# Side-chain changes in a minibinder against a Pontibacter histidine kinase

The site on this histidine kinase from Pontibacter posed a problem of mixed chemistry. Aliphatic and aromatic side chains lay among lysines and arginines along a helix, with a glycine-containing loop at one end and glutamates nearby. A binder had to cover the nonpolar patches while accommodating the charges between them.

Target sequence, possibly a single domain of the protein: MDVSQIDLQQLRVKHIFFKTKVRALLYGGTYDEALFSDKSPVTAWLNTTGKQRYAHYPETSELASLHQGLIILAQSLYRQYCSGNIEQAHEMLKDMDQQSERFLVLLSKVEQEVLGNTIAGADAR

Starting design, a 66-residue minibinder: SEEIKEKIRELVRENPLEELSDLLSELPDEHYREVRRKMSPEETREEIDRVIEVIKEFLLEKVASQ

Folding the sequences together gives this model.
């Protein structure tokens, strides 16, 4: 597996971990303040690896926007849960799952574009 | 504890990474419903946090092995 495939699969793992931690808030899990902020590993990846090696893929800006929205959803979901608005928190979890799917579809698009460019580059050599 | 860990290991081993977000996302809630009857609230939180860390560990291992 080349470096670009490893990079993007690492981003996918970071996203899955984030999604799992958000869902767990309704089921006894801990609110992770760093994870649910601009210090999130996904944000860190996008601000480092994403900007350094994948900036020419416009999808990386979209991924950053989607993840920021996911952070806001996680924070708002937790506030509703702590306020006793359990039904609203479950509705927000559905919104989070929907935005997570958008993130994953977009990430898969980047993976395919990067794979296509790697193959084309290898052929030109 | 070991039962849920082995379930996670099998799911991660047997499924492509692209499918694992959905397959793994419900495990904490399913596990919570099972253990909350047997444990204190603090013990339940620790167990759910452990399950999530196990998920992370096996996902990272899968990527490293590819």
């Amino acid at each position: 597996m080349d470096v670009s495939q490893i990079d993007l699969q690492q981003l996918r793992v970071k996203h899955i971990f984030f999604k799992t931690k958000v869902r767990a808030l309704l089921y006894g899990g801990t609110y992770d303040e760093a994870l649910f902020s601009d210090k999130s590993p996904v944000t860190a990846w996008l601000n480092t690896t994403g900007k350094q090696r994948y900036a020419h893929y416009p999808e990386t800006s979209e991924l950053a926007s989607l993840h920021q929205g996911l952070i806001i959803l996680a924070q708002s979901l937790y506030r509703q849960y702590c306020s006793g608005n359990i039904e609203q928190a479950h509705e927000m979890l559905k919104d989070m799952d929907q935005q997570s799917e958008r993130f994953l579809v977009l990430l898969s698009k980047v993976e395919q574009e990067v794979l296509g460019n790697t193959i084309a580059g290898a052929d030109a050599r | 504890s070991e039962e849920i860990k082995e379930k996670i290991r099998e799911l991660v081993r047997e499924n492509p990474l692209e499918e694992l977000s959905d397959l793994l996302s419900e495990l904490p809630d399913e596990h919570y419903r099972e253990v909350r009857r047997k444990m204190s609230p603090e013990e339940t939180r620790e167990e759910i946090d452990r399950v999530i860390e196990v998920i992370k560990e096996f996902l990272l291992e899968k990527v490293a092995s590819q």

All structures and binding effects described here were computed, and none was tested experimentally. The binder faced the site with its second and third helices. Each trial altered the best design so far and was compared with it, and changes were carried forward only where stated.

## Trial 1: tyrosine 32 to lysine

Changing tyrosine 32 to lysine gave a large predicted loss. In the binder's second helix, Tyr32 had rested against the target's Tyr27 and Gly28. The variant had no reliable bound pose, suggesting that a flexible, charged chain was a poor substitute for the ring.

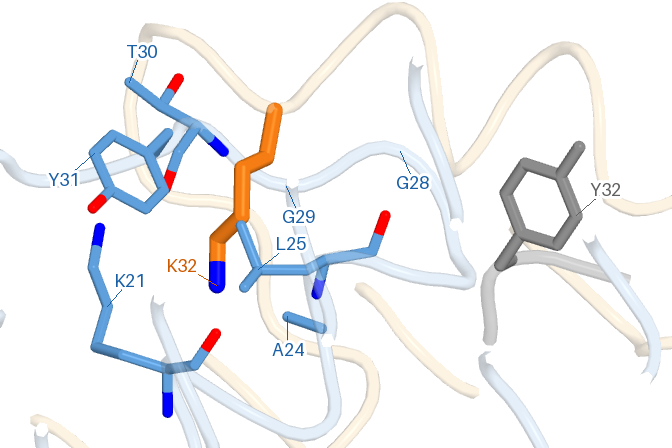
Tyrosine 32 to lysine, overlaid on the earlier pose near target Ala24, Gly28 and Gly29, with the old side chain gray, the new one orange and target residues blue. In every panel, a dashed line is a polar contact in that particular model; the discussion ignores those that don't recur across predictions.

## Trial 2: tyrosine 32 to valine

With tyrosine 32 changed to valine, the design ranked far lower and could not be placed with confidence. Valine was nonpolar but short, so reaching the target's Tyr27 and Gly28 probably required a broad side chain as well as a hydrophobic one.

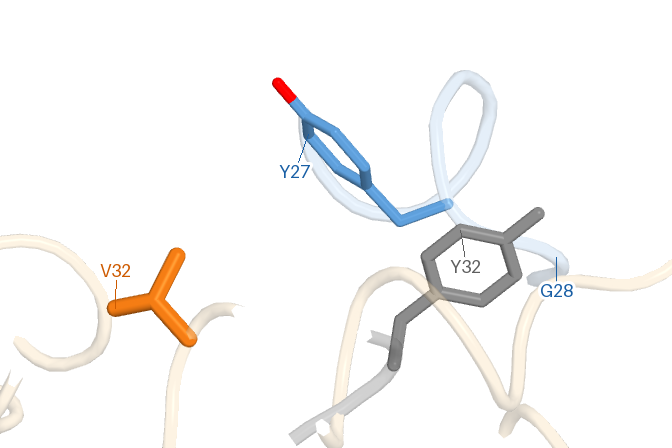
Tyrosine 32 to valine, overlaid on the earlier pose near target Tyr27 and Gly28.

## Trial 3: arginine 45 to histidine and leucine 60 to methionine

Changing arginine 45 to histidine and leucine 60 to methionine, both in the third helix, was predicted to be harmless but no improvement. Arg45 had grazed the target's Gly28 and Thr30, whereas histidine lay against Gly28 and hydrogen-bonded to its backbone. The binder's Ile48 also reached Gly28, but Met60 only brushed the target's Val13, which leucine had covered. These effects may have cancelled.

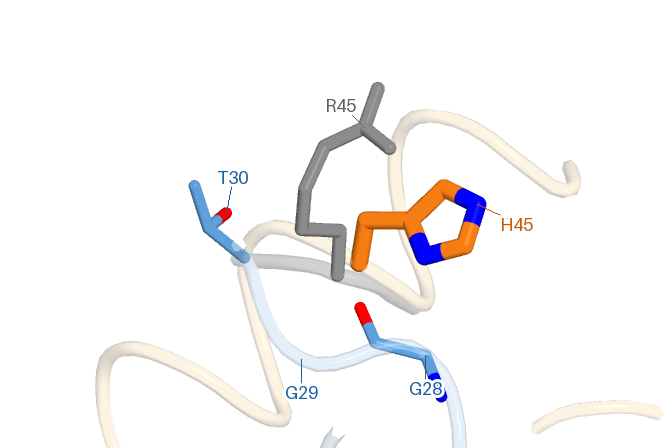
Arginine 45 to histidine, near target Gly28, Gly29 and Thr30.

## Trial 4: aspartate 49 to proline

The change of aspartate 49 to proline was predicted to be very harmful. Asp49 had formed a salt bridge with the target's Lys21 and hydrogen bonds with the side chain and backbone of Thr30. No dependable pose remained, plausibly because proline removed the carboxylate and distorted the third helix.

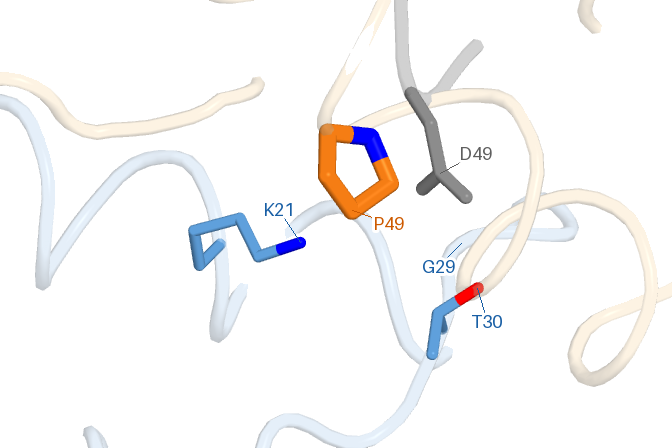
Aspartate 49 to proline, overlaid on the earlier pose near target Lys21, Gly29 and Thr30.

## Trial 5: lysine 38 to arginine

Changing lysine 38 to arginine produced a predicted gain. Neither side chain, in the second helix, touched the target consistently, so the contacts did not explain the result. Arg38 was carried forward.

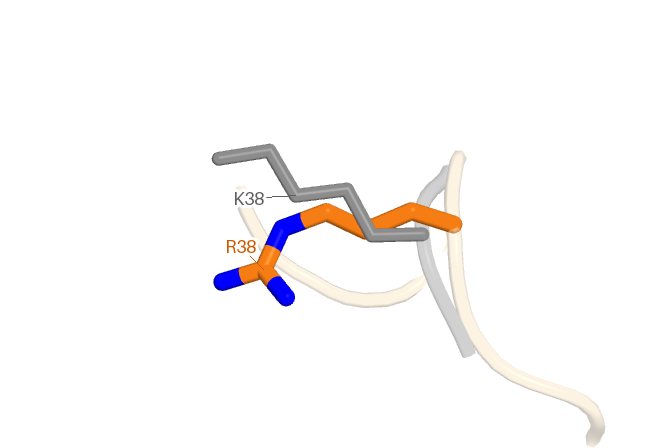
Lysine 38 to arginine, with no target residue close enough to draw.

## Trial 6: isoleucine 48 to serine

After isoleucine 48 was changed to serine, the design was much less likely to bind, by the model. Ile48 had only skimmed the target's Ala24, Tyr27 and Gly29, yet the variant found no settled pose. Its nonpolar bulk may have supported the binder's own helical packing as well as the interface.

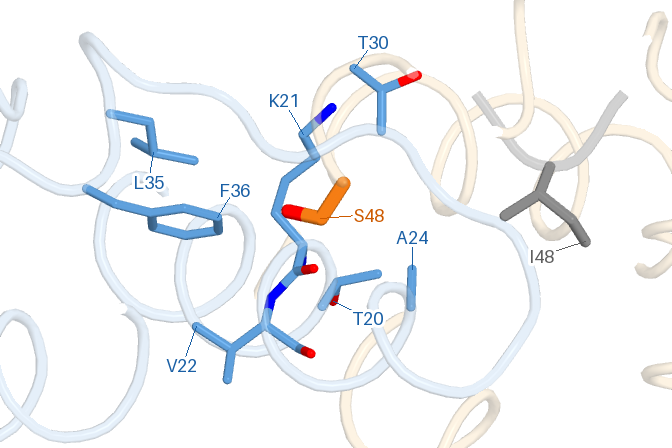
Isoleucine 48 to serine, overlaid on the earlier pose near target Thr20, Lys21, Ala24 and Thr30.

## Trial 7: valine 12 to isoleucine and serine 25 to alanine

Changing valine 12 to isoleucine and serine 25 to alanine left the ranking essentially unchanged. Position 12, in the first helix, had no lasting target contact either way. Ala25 kept serine's backbone hydrogen bond to the target's Arg23 and leaned on that residue instead of Lys19, so the hydroxyl appeared dispensable in this setting.

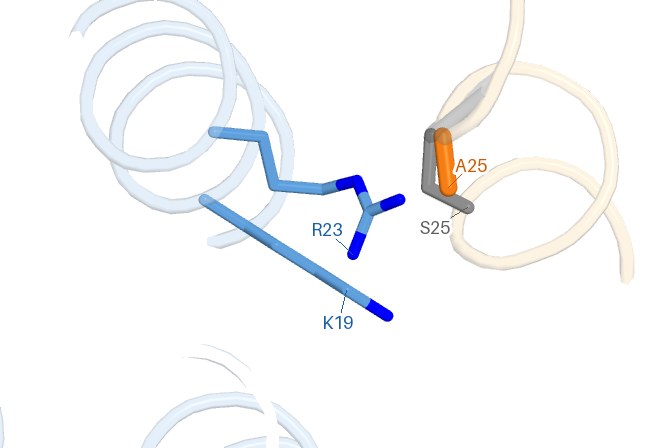
Serine 25 to alanine, near target Lys19 and Arg23.

## Trial 8: leucine 59 to glutamine

The variant changing leucine 59 to glutamine was predicted to bind far more weakly, and its placement was uncertain. Leu59 had extended from the third helix onto the target's Val13 and Ile16. That aliphatic patch probably offered an amide no partner to repay the cost of shedding water.

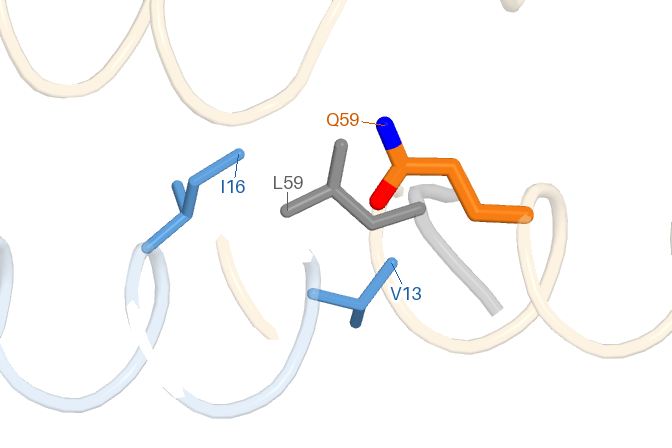
Leucine 59 to glutamine, overlaid on the earlier pose near target Val13 and Ile16.

## Trial 9: arginine 45 to glutamine

A large predicted loss followed the change of arginine 45 to glutamine. Arg45 had lain against the target's Gly28, and the variant lacked a credible pose. Because histidine had been tolerated in trial 3, a broad, flat end group may have mattered more than charge.

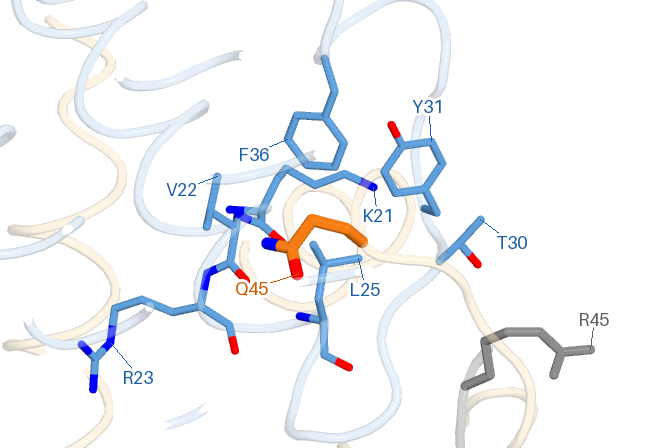
Arginine 45 to glutamine, overlaid on the earlier pose near target Lys21, Arg23 and Thr30.

## Trial 10: aspartate 22 to glutamate and tyrosine 32 to lysine

Together, aspartate 22 to glutamate and tyrosine 32 to lysine ranked far lower, with no reliable pose. Asp22 had paired with the target's Lys19, close to the like-charged Glu101, and Tyr32 had contacted its Tyr27. Lys32 alone had caused a similar loss in trial 1, so the effect of Glu22 remained unknown.

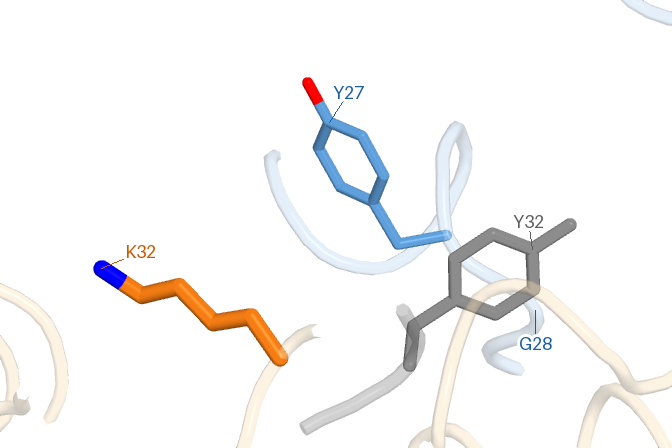
Tyrosine 32 to lysine, overlaid on the earlier pose near target Tyr27 and Gly28.

## Trial 11: leucine 24 to serine

Changing leucine 24 to serine was predicted to be strongly harmful. Leu24 had made no persistent target contact, so no lost interface interaction accounted for the variant's uncertain placement. The leucine may have held the second helix against the binder's core.

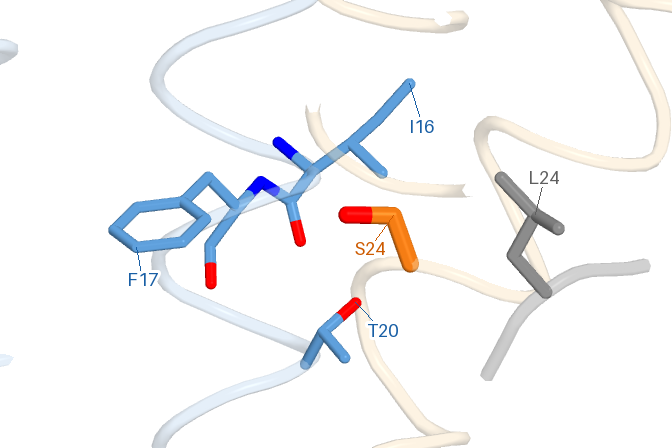
Leucine 24 to serine, overlaid on the earlier pose near target Ile16, Phe17 and Thr20.

## Trial 12: isoleucine 48 to phenylalanine and glutamine 66 to glutamate

With isoleucine 48 changed to phenylalanine and glutamine 66 to glutamate, the design was predicted to bind more weakly. Phe48 sat more fully on the target's Tyr27 and Gly29, while the terminal Glu66 loosened its contact with the target's Met1. Binder Arg36 reached target Tyr27, and binder Asp49 gained a salt bridge to Lys21 but lost its bond to the Thr30 backbone. Binder Arg45 and Val63 left target Gly28 and Gln10, respectively. The ring may have displaced its neighbors, although neither change was tested alone.

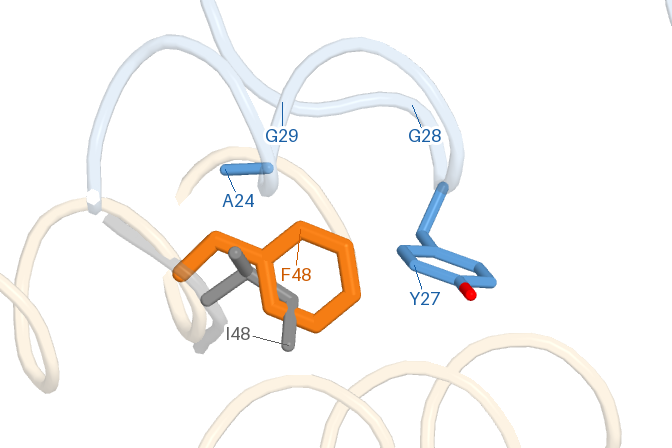
Isoleucine 48 to phenylalanine, near target Ala24, Tyr27, Gly28 and Gly29.

## Trial 13: glutamate 18 to isoleucine

Changing glutamate 18 to isoleucine made binding much less likely, by the model. Glu18, in the second helix, had touched the target's Arg12 while lying near the like-charged Glu111. Despite removing that possible repulsion, the variant had no dependable pose. A branched hydrocarbon probably suited these charged surroundings poorly.

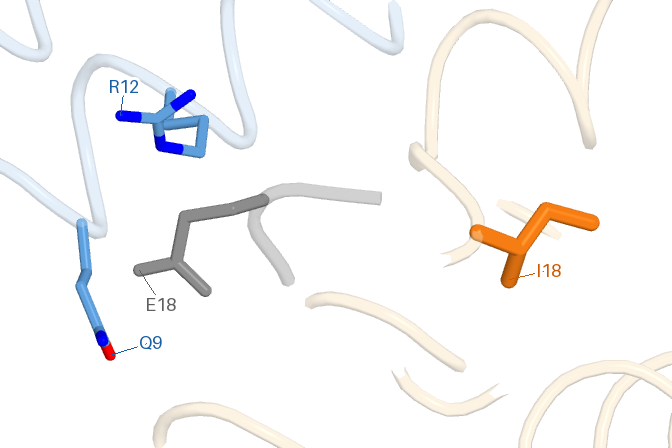
Glutamate 18 to isoleucine, overlaid on the earlier pose near target Gln9 and Arg12.

## Trial 14: isoleucine 52 to asparagine

The change of isoleucine 52 to asparagine gave a large predicted gain. Ile52, in the third helix, had contacted the target's Phe17, Thr20 and Lys21, whereas asparagine kept only Lys21. Binder Ser25 now leaned on target Arg23, and binder Arg33 met target Tyr27 through packing and a hydrogen bond. Binder Arg45 left Gly28, and Asp49 lost its bond to the target's Thr30 backbone. A small amide may have suited the polar threonine and lysine and let the binder settle differently. Asn52 was carried forward.

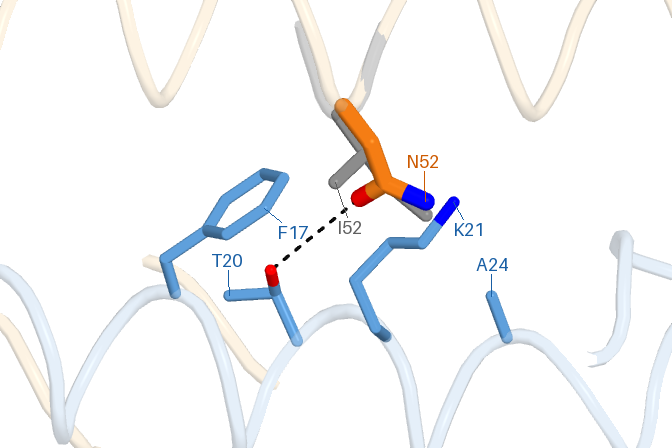
Isoleucine 52 to asparagine, near target Phe17, Thr20, Lys21 and Ala24.

## Trial 15: glutamate 18 to glutamine and serine 25 to alanine

Combining glutamate 18 to glutamine with serine 25 to alanine was predicted to weaken binding greatly. Glu18 had been near the target's Glu111, and Ser25 had rested on its Arg23 with a backbone hydrogen bond. The variant could not be placed reliably. Ala25 had been tolerated in trial 7, so the loss could have reflected Gln18, the pairing, or the arrival of Asn52 in the meantime.

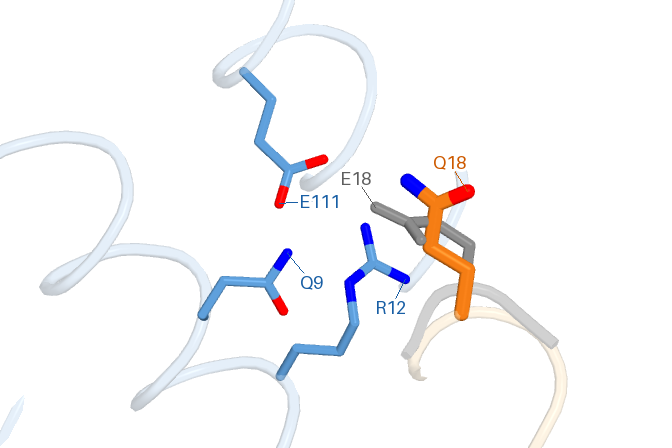
Glutamate 18 to glutamine, near target Gln9, Arg12 and Glu111.

## Trial 16: methionine 39 to tyrosine

Changing methionine 39 to tyrosine made no appreciable predicted difference. The position lay in the loop between the second and third helices, and neither side chain engaged the target steadily, which probably explained the tolerance.

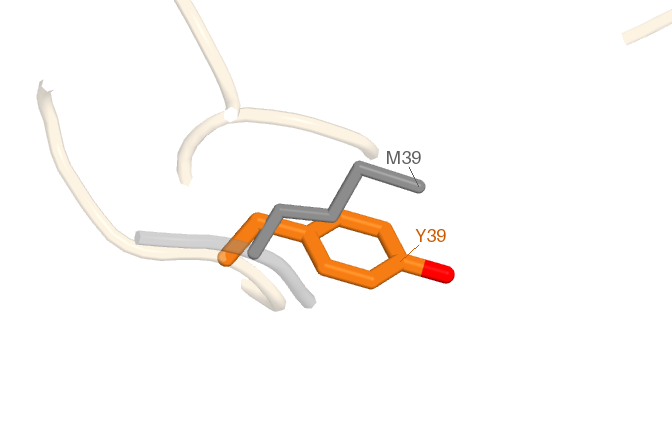
Methionine 39 to tyrosine, with no target residue close enough to draw.

## Trial 17: valine 63 to lysine

With valine 63 changed to lysine, the design ranked far lower and lacked a well-defined pose. Val63, late in the third helix, had nestled against the target's Gln9 and Gln10. A long, charged chain probably fitted this spot less well than a compact, nonpolar one.

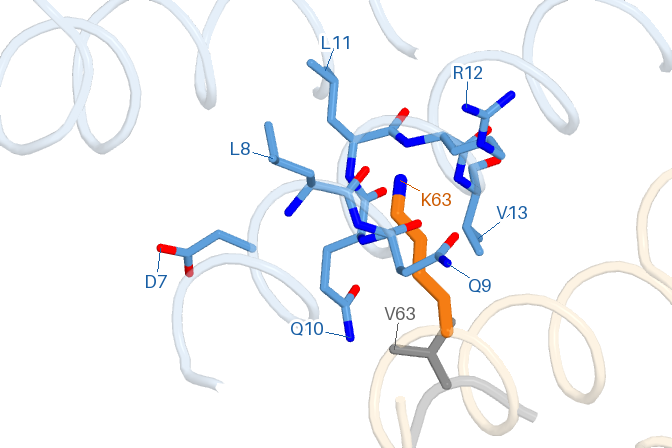
Valine 63 to lysine, overlaid on the earlier pose near target Gln9, Gln10 and Val13.

## Trial 18: glutamate 18 to glutamine and lysine 56 to leucine

The variant changing glutamate 18 to glutamine and lysine 56 to leucine was predicted to bind more tightly. Gln18 lay against the target's Arg12 without presenting a negative charge to Glu111. Leu56 kept lysine's contact with the target's Phe17, plausibly as a better nonpolar partner. Binder Ser25 exchanged packing on target Arg23 for an added hydrogen bond, and binder Glu26 and Asp49 gained salt bridges to Arg23 and Lys21, respectively.

Neither change could be credited alone, particularly as Gln18 had also been part of the loss in trial 15. Both were carried forward.

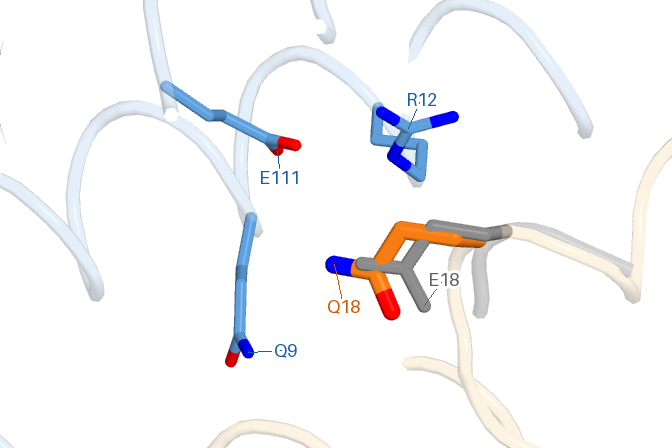
Glutamate 18 to glutamine, near target Gln9, Arg12 and Glu111.

## Trial 19: valine 63 to isoleucine

Changing valine 63 to isoleucine was predicted to be neutral. Isoleucine retained the target's Gln9 and Gln10 and also reached Val13, but the binder's Leu17 lost contact with Val13, apparently an even exchange.

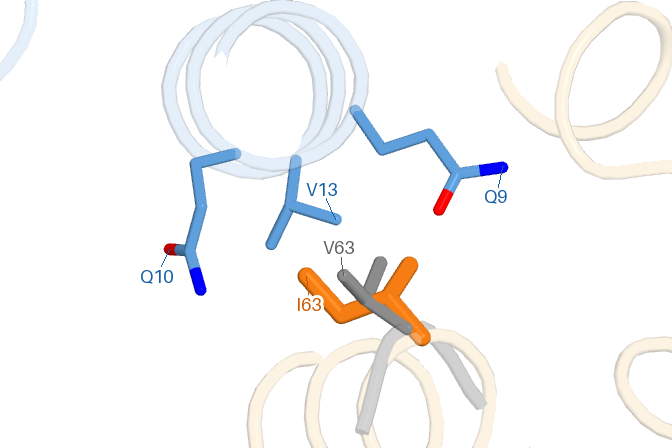
Valine 63 to isoleucine, near target Gln9, Gln10 and Val13.

## The final design and what the target favored

The best design overall came from trial 18 and ranked far higher than the start, with a confidently modeled interface. It carried Gln18, Arg38, Asn52 and Leu56.

Final sequence: SEEIKEKIRELVRENPLQELSDLLSELPDEHYREVRRRMSPEETREEIDRVNEVILEFLLEKVASQ

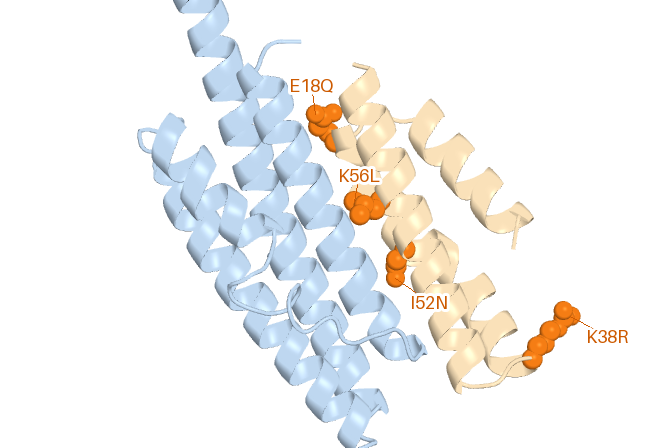
The whole final complex, with the target pale blue, the binder pale orange and side chains that differ from the start as orange spheres.

The predictions favored nonpolar side chains over the target's Val13, Ile16 and Phe17, supplied by binder Leu17, Leu56, Leu59 and Leu60, and a compact valine or isoleucine at position 63. Around the target's Tyr27 and the adjoining loop, they favored an aromatic at binder position 32, isoleucine at 48 and arginine or possibly histidine at 45. Binder Arg33 and Arg36 also lay against Tyr27.

Between these regions, the modeled interface was polar. Binder Asp22 paired with target Lys19, Glu26 and Asp29 with Arg23, and Asp49 with Lys21, while Ser21 and Ser25 added hydrogen bonds. The largest predicted gain came from a small amide at binder position 52, which in the final model hydrogen-bonded to target Thr20. Position 18 appeared to need a polar residue, with glutamine favored only in combination with Leu56 and Ser25.

The predictions argued against proline at binder position 49, isoleucine at 18, lysine or valine at 32, glutamine at 45 or 59, and lysine at 63. They also disfavored serine at 24 or 48, where nonpolar side chains mattered despite little or no contact with the target.